# Substitutions in a nanobody against a DUF4327 protein

The target is a DUF4327 domain-containing protein from Cyanophyceae.

Target sequence: MDTAVKYDIEFIKDEARQLVSKGVVNRQQPIYTLCKYVSEREWPLFELELEKNEFLLRDRIIDLLSHERWEED

Starting nanobody, numbered sequentially: DVQLVESGGGLVQPGGSLRLSCAASGRTSDVHAMGWFRQAPGKEREFIGAIFLSSGNTYYALSEYGRFTISRDNSKNTLYLQMNSLRPEDTAVYYCAAAWLLLTLLRGEDTYWGQGTLVTVSS

A model of the two together, with the target as the first chain:
């Protein structure tokens, strides 16, 4: 089931950005909040990729989205 | 409220190339991902690849490796599919799709679809 695309960290970031942009999730919420928008079959793949990139599920979504850039001007 | 119109399909010889276009119009502010699917006669619809509109990042089906390329016109709401080294097995109706999330696009849920454009690869 999980074979349509590879869920790399950039994929996860792109989806998270869209969810924040639409106000569906908030930057202060934990990363695990994203699981509401990812199927139970897909979510373990997201978790593996997040762990590989040293993100914890209890980290905030802002940490995921802003980590590769120093402050947002 | 989003309309997608594919064009560029037709008859092409094996080994040939073809460029499909998808023009998006309407209320596109909610569209985050666009992509291409195809459906051959008697087969299930198959994902080819997609692009995130905000980042420009592209994601291809794991079975896809190098013959097809997705791009877009930055100045227009137009998505492209460049298909090279075409084979008879590529004969299908090709569909453009748009969704608010890439995940929903991949599942075909809450997704806008074009009418499709037929590509026939035959000598």
């Amino acid at each position: 089931m999980d074979t349509a695309v590879k869920y790399d960290i950039e994929f996860i970031k792109d989806e998270a950005r869209q969810l924040v942009s639409k106000g569906v999730v908030n930057r202060q919420q934990p990363i695990y909040t994203l699981c509401k928008y990812v199927s139970e079959r897909e979510w373990p793949l997201f978790e593996l990729e997040l762990e590989k990139n040293e993100f914890l599920l209890r980290d905030r979504i802002i940490d995921l989205l802003s980590h590769e850039r120093w402050e947002e001007d | 409220d989003v309309q997608l119109v594919e064009s560029g399909g037709g008859l092409v010889q094996p080994g040939g190339s073809l460029r499909l276009s998808c023009a998006a119009s309407g209320r596109t502010s909610d569209v985050h991902a666009m992509g291409w699917f195809r459906q051959a006669p008697g087969k299930e619809r198959e994902f080819i690849g997609a692009i995130f509109l905000s980042s420009g990042n592209t994601y291809y089906a794991l079975s896809e490796y190098g013959r097809f390329t997705i791009s877009r016109d930055n100045s227009k709401n137009t998505l492209y599919l460049q298909m090279n080294s075409l084979r008879p097995e590529d004969t299908a109706v090709y569909y453009c799709a748009a969704a608010w999330l890439l995940l929903t696009l991949l599942r075909g849920e809450d997704t806008y679809w074009g009418q499709g454009t037929l590509v026939t690869v035959s000598s």

All structures and binding effects described here are computed rather than measured.

## Step 1: D30Y, L102N, L103M

Together, D30Y, L102N and L103M are predicted to diminish binding sharply. In the starting binder, Asp30 forms a salt bridge with target Lys22, while CDR3's Leu102 and Leu103 cover target Phe11. The variant cannot be placed reliably, so the lost charge and a polar asparagine beside that ring are only suspects.

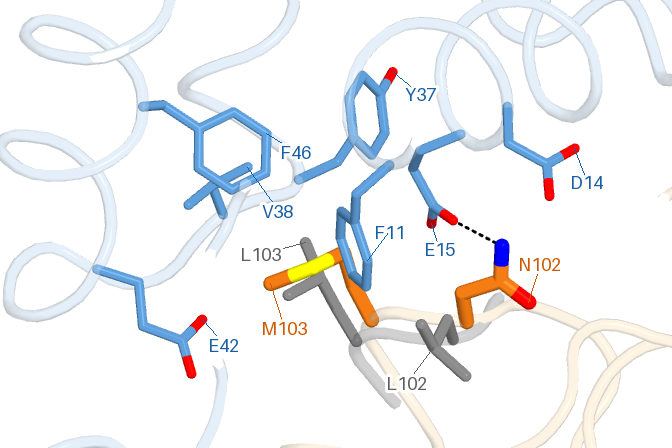
L103M and L102N near target Phe11, Glu15 and Phe46, with old side chains gray, new ones orange and target residues blue. These views use one predicted model apiece and draw its polar contacts as dashes; the discussion ignores those that don't recur across predictions.

## Step 2: H32F, L106R

With H32F and L106R, predicted binding is far weaker. Binder His32 had hydrogen-bonded to target Gln18, and binder Leu106 had rested against target Val5 and Phe11. No dependable pose emerges, but a charged arginine plausibly suits that hydrophobic patch poorly.

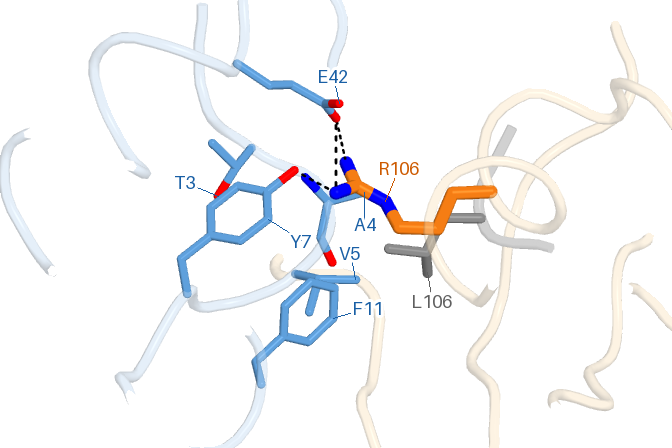
L106R beside target Val5, Tyr7 and Phe11.

## Step 3: F52P, L53Q, Y59H

The CDR2 substitutions F52P, L53Q and Y59H come out ahead in the prediction and give the new running best. Pro52 keeps only the contact with target Asp14, and position 53 still has no steady partner. His59 retains the tyrosine's packing on target Phe11 and hydrogen bond to Asp14, though not its bonds to the target backbone. Elsewhere, binder Leu103 gains packing on target Glu15, and binder Asp30 loses its salt bridge. These contacts do not readily explain the gain.

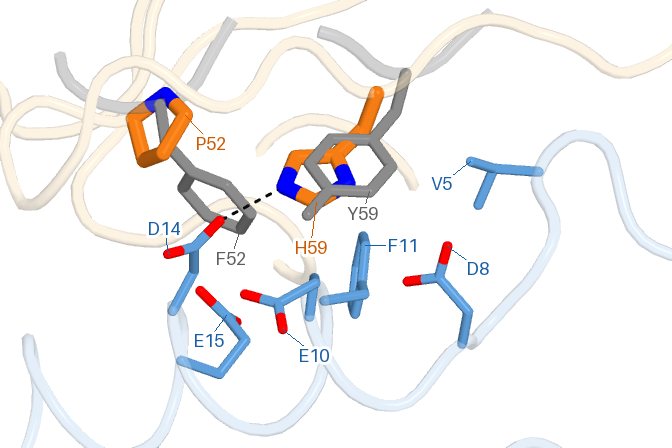
Y59H and F52P beside target Glu10, Phe11 and Asp14.

## Step 4: L101I, R107H

The modelled interaction gets weaker with L101I and R107H. In CDR3, Leu101 spans target Glu15, Gln18 and Leu19, whereas isoleucine, branched nearer the backbone, reaches only Glu15. His107 hydrogen-bonds to target Glu42 but gives up arginine's salt bridge there and its bond to the target's Tyr37 backbone. Either loss could matter.

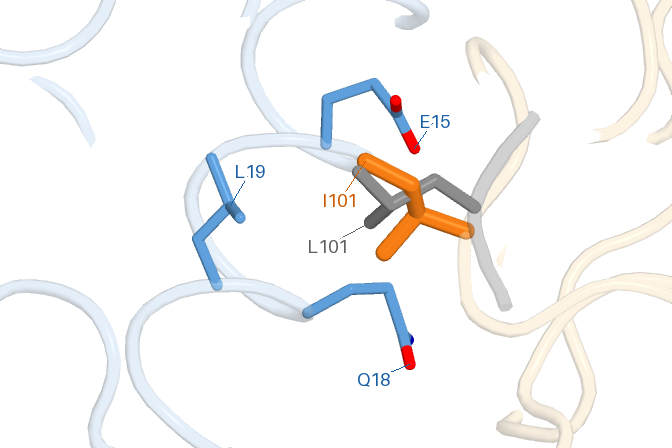
L101I against target Glu15, Gln18 and Leu19.

## Step 5: H32F, L103G

The variant carrying H32F and L103G ranks lower. Gly103 keeps the backbone hydrogen bond to target Glu15 but vacates the pocket lined by target Tyr7, Phe11, Val38 and Phe46. That is a likely cost, although binder Phe32 also trades a hydrogen bond with target Gln18 for packing on Lys22.

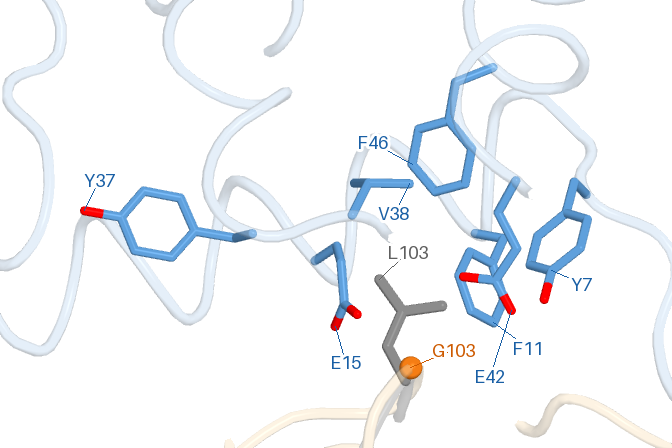
L103G among target Tyr7, Phe11, Val38 and Phe46.

## Step 6: Q53W, W100G, L106Y

Q53W, W100G and L106Y come out far behind in the prediction, with no trustworthy pose. Glycine removes the binder indole that covered target Leu19, Lys22 and Val24, and tyrosine may be too bulky where Leu106 met target Val5 and Phe11.

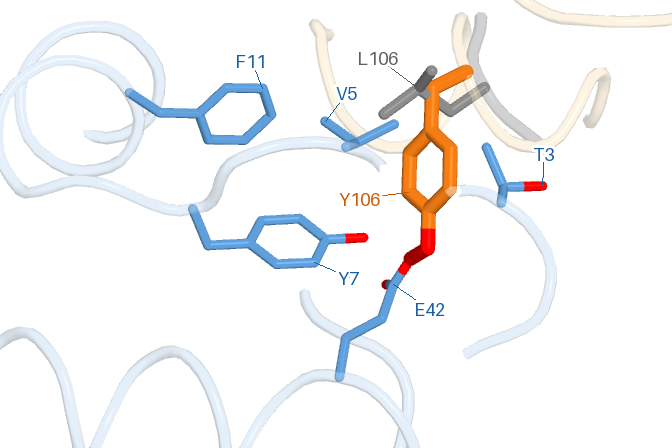
L106Y near target Val5, Tyr7 and Phe11.

## Step 7: S54N, S55N, L103D

Predicted binding is much weaker after S54N, S55N and L103D. The complex is too uncertain to read, but aspartate would bring a negative charge into a hydrophobic pocket flanked by target Glu15 and Glu42. Binder Ser55's hydrogen bond to target Asp14 may be lost too.

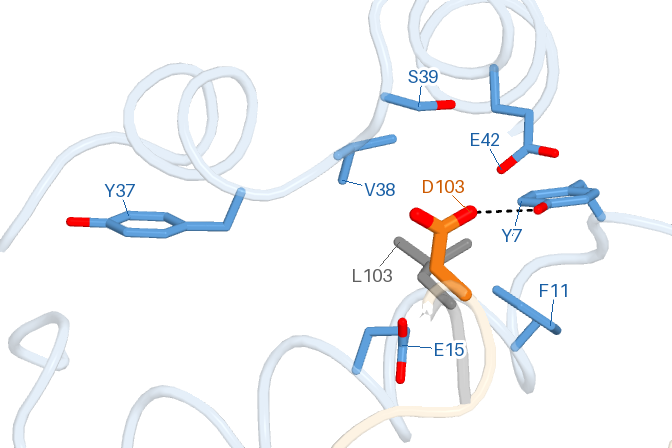
L103D near target Phe11, Glu15 and Glu42.

## Step 8: H32R, S54P, W100F

H32R, S54P and W100F are predicted to diminish binding. Binder Arg32 puts a positive charge close to target Lys22, and the smaller ring of Phe100 keeps that lysine but loses target Leu19 and Val24. Pro54 only grazes the target. Repulsion and reduced hydrophobic cover may both contribute.

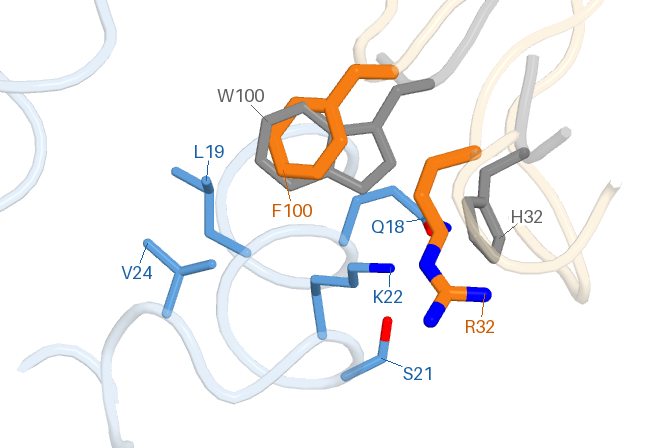
W100F and H32R around target Leu19, Lys22 and Val24.

## Step 9: H59Y, L102I, R107S

With H59Y, L102I and R107S, the design ranks lower. Tyr59 recovers its bonds to the target backbone and Ile102 matches leucine's contacts, but Ser107 no longer reaches target Glu42. As in step 4, the missing salt bridge is a plausible cause, though binder Leu106 also slips off target Phe11.

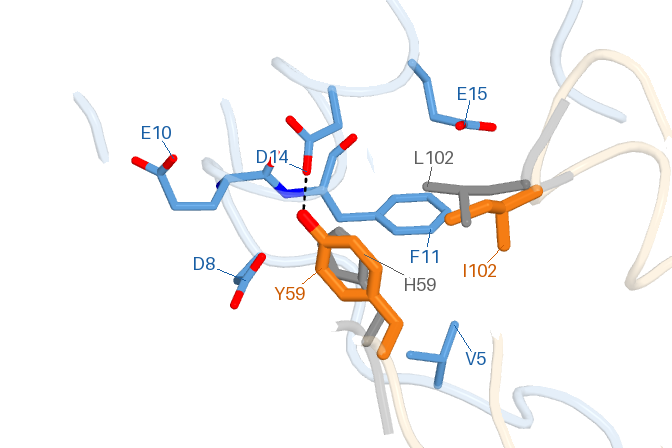
H59Y and L102I beside target Phe11, Asp14 and Glu15.

## Step 10: N57H, L101S

The pair N57H and L101S comes out behind in the prediction. Binder His57 preserves the hydrogen bond to target Glu10, whereas Ser101 merely brushes the helix that leucine covered. Its binder neighbours Trp100 and Leu102 also lose some packing, suggesting that Leu101 helps seat this stretch of CDR3.

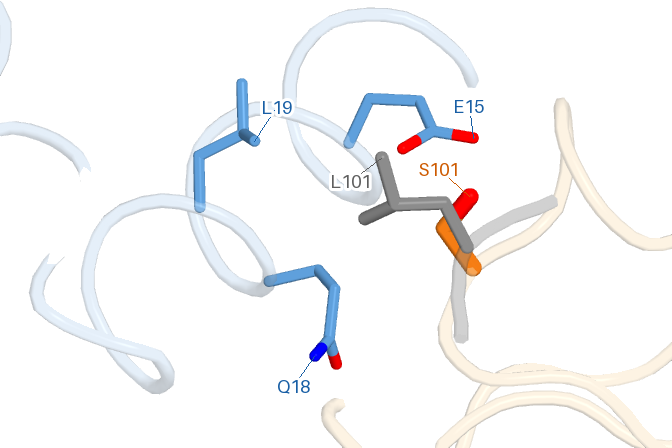
L101S facing target Glu15, Gln18 and Leu19.

## Step 11: P52S, W100G, L103G

The modelled interaction gets far weaker with P52S, W100G and L103G. No convincing complex is found, which would fit the removal of large CDR3 side chains from both the target's Leu19 patch and its Phe11 pocket. The part played by binder Ser52 cannot be separated out.

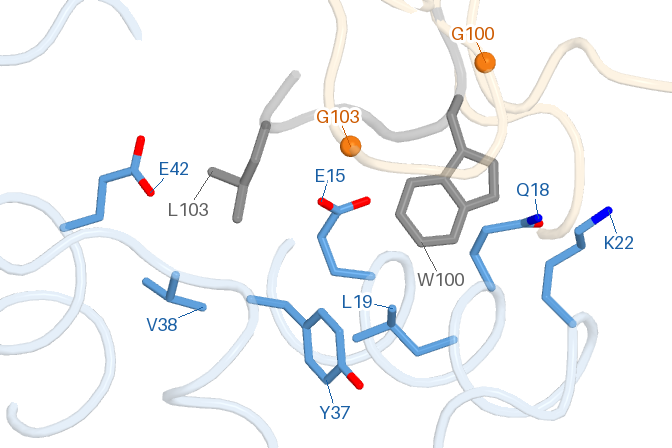
L103G and W100G laid onto the earlier design's pose, near target Leu19, Lys22 and Val38.

## Step 12: S29F, H32L

S29F and H32L, both in CDR1, are predicted to boost binding greatly and join the running best. Neither new side chain holds a steady target contact, and binder Ser55 loses its bond to target Asp14. However, binder Val31 gains a backbone hydrogen bond with target Lys22, while binder Pro52 and Gln53 engage target Gln18. The benefit may be indirect, with the loops settling differently against the helix.

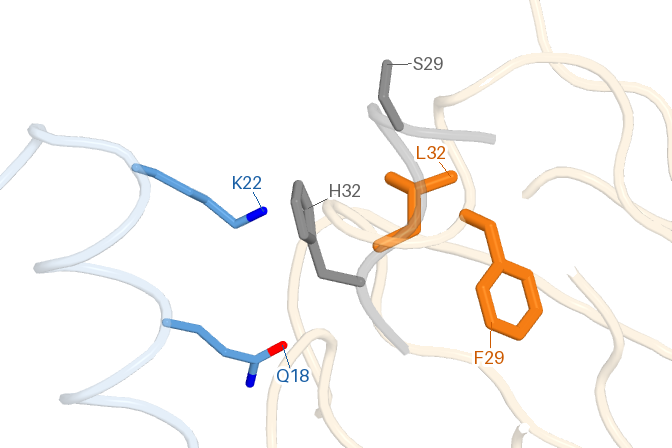
H32L and S29F with target Gln18 and Lys22.

## Step 13: Q53L, L103H

Q53L with L103H ranks far lower. In the running best, Gln53 now hydrogen-bonds to target Ser21 and Lys22, which a leucine side chain cannot do. His103 adds hydrogen bonds but loses packing on target Tyr7 and Phe46, among others. Each site appears to receive the chemistry better suited to the other.

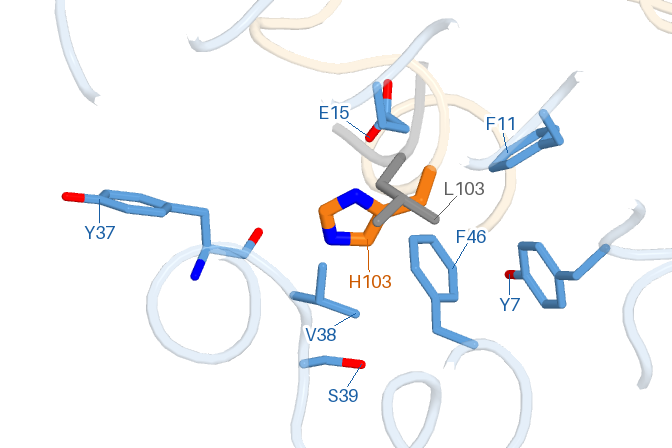
L103H among target Tyr7, Phe11, Glu15 and Tyr37.

## Step 14: A33L, S55Y, W100P

After A33L, S55Y and W100P, predicted binding is much weaker. Pro100 hardly meets the surface where tryptophan covered target Leu19, Lys22 and Tyr37, and the backbone bond to Lys22 disappears. Binder Leu33 and Tyr55 find no lasting partners, while Pro52 and Gln53 lose contacts with target Gln18, so the disturbance seems to reach CDR2.

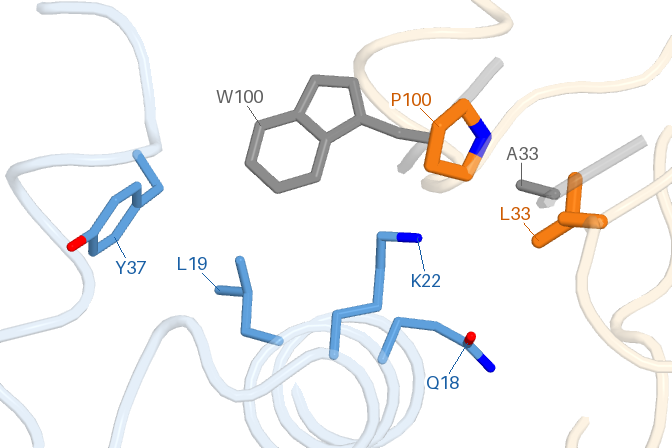
W100P and A33L near target Gln18, Leu19, Lys22 and Tyr37.

## Step 15: L32H, S54G, N57K

The modelled interaction gets stronger with L32H, S54G and N57K, which are carried forward. Neither the restored His32 nor Gly54 touches the target steadily. Lys57 exchanges a hydrogen bond to target Glu10 for packing and keeps the backbone bond to target Asp14. Its positive charge may suit this acidic stretch, though no salt bridge appears and its effect is not isolated.

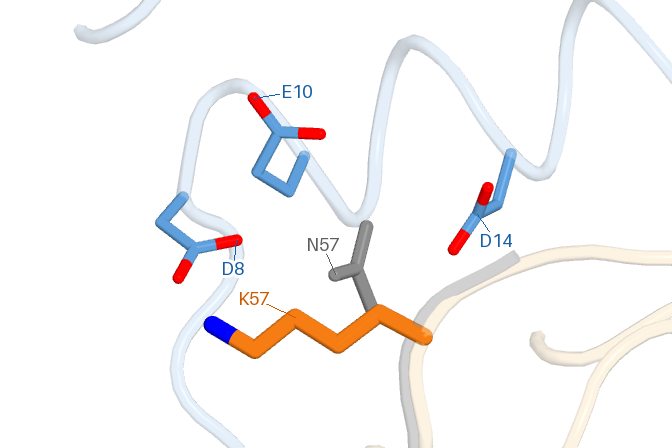
N57K beside target Asp8, Glu10 and Asp14.

## Step 16: Q53W, H59F

Q53W and H59F come out far behind in the prediction. Both rings pack against the target, but Trp53 forfeits the hydrogen bonds to target Ser21 and Lys22, and Phe59 the one to target Asp14. Binder Lys57 also loses its backbone bond. Packing apparently cannot replace these polar interactions.

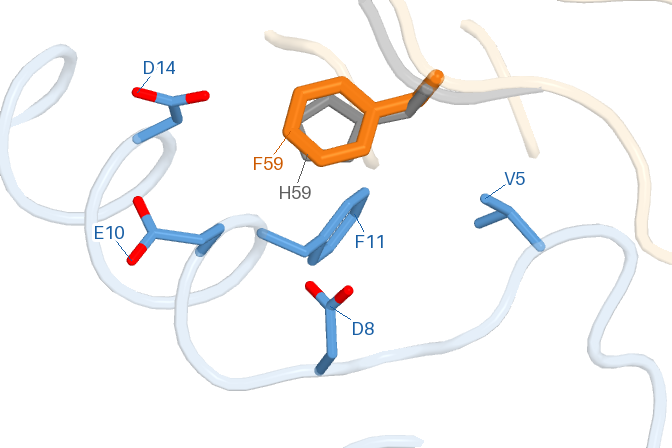
H59F against target Glu10, Phe11 and Asp14.

## The resulting design

The best design overall comes from step 15 and ranks far higher than the start. It carries S29F, F52P, L53Q, S54G, N57K and Y59H.

Final sequence: DVQLVESGGGLVQPGGSLRLSCAASGRTFDVHAMGWFRQAPGKEREFIGAIPQGSGKTHYALSEYGRFTISRDNSKNTLYLQMNSLRPEDTAVYYCAAAWLLLTLLRGEDTYWGQGTLVTVSS

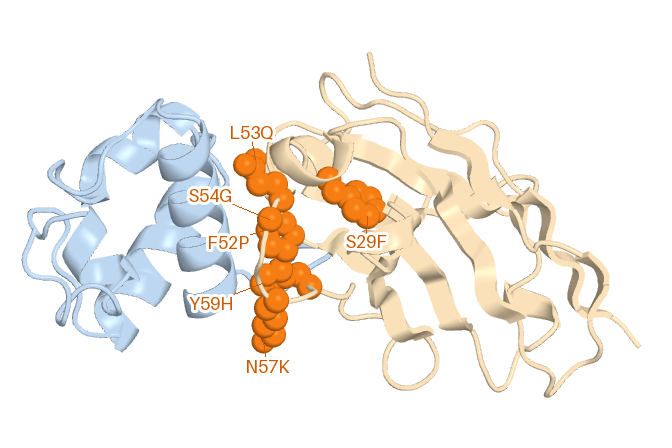
The whole final complex, with the target pale blue, the binder pale orange and side chains that differ from the start as orange spheres.

## What this target wants from a binder

The predictions favor keeping the binder's hydrophobic CDR3 intact. Trp100 covers target Leu19, Lys22 and Val24, and Leu101 lies along the same helix. Leu102 and Leu106 meet target Phe11, while Leu103 fills the pocket between target Tyr7, Phe11, Val38 and Phe46. At the edge, binder Arg107 supplies a long, positive partner for target Glu42. Framework residues Phe47 and Leu62, never varied, hold the target's N-terminal segment.

In CDR2, the favored combination is largely polar: glutamine at 53 for target Gln18, Ser21 and Lys22, a hydrogen-bonding ring at 59 for target Asp14, and lysine at 57 by target Glu10, alongside a compact proline at 52. Binder Phe29 accompanies the largest gain without steady contact, so positions off the interface also deserve attention.

The predictions argue against shrinking the CDR3 anchors, making its leucines polar or charged, removing the Arg107 salt bridge, placing positive charge beside target Lys22, or trading the hydrogen bonds at 53 and 59 for hydrophobic bulk. Because substitutions always come in groups here, each single-position preference remains an inference.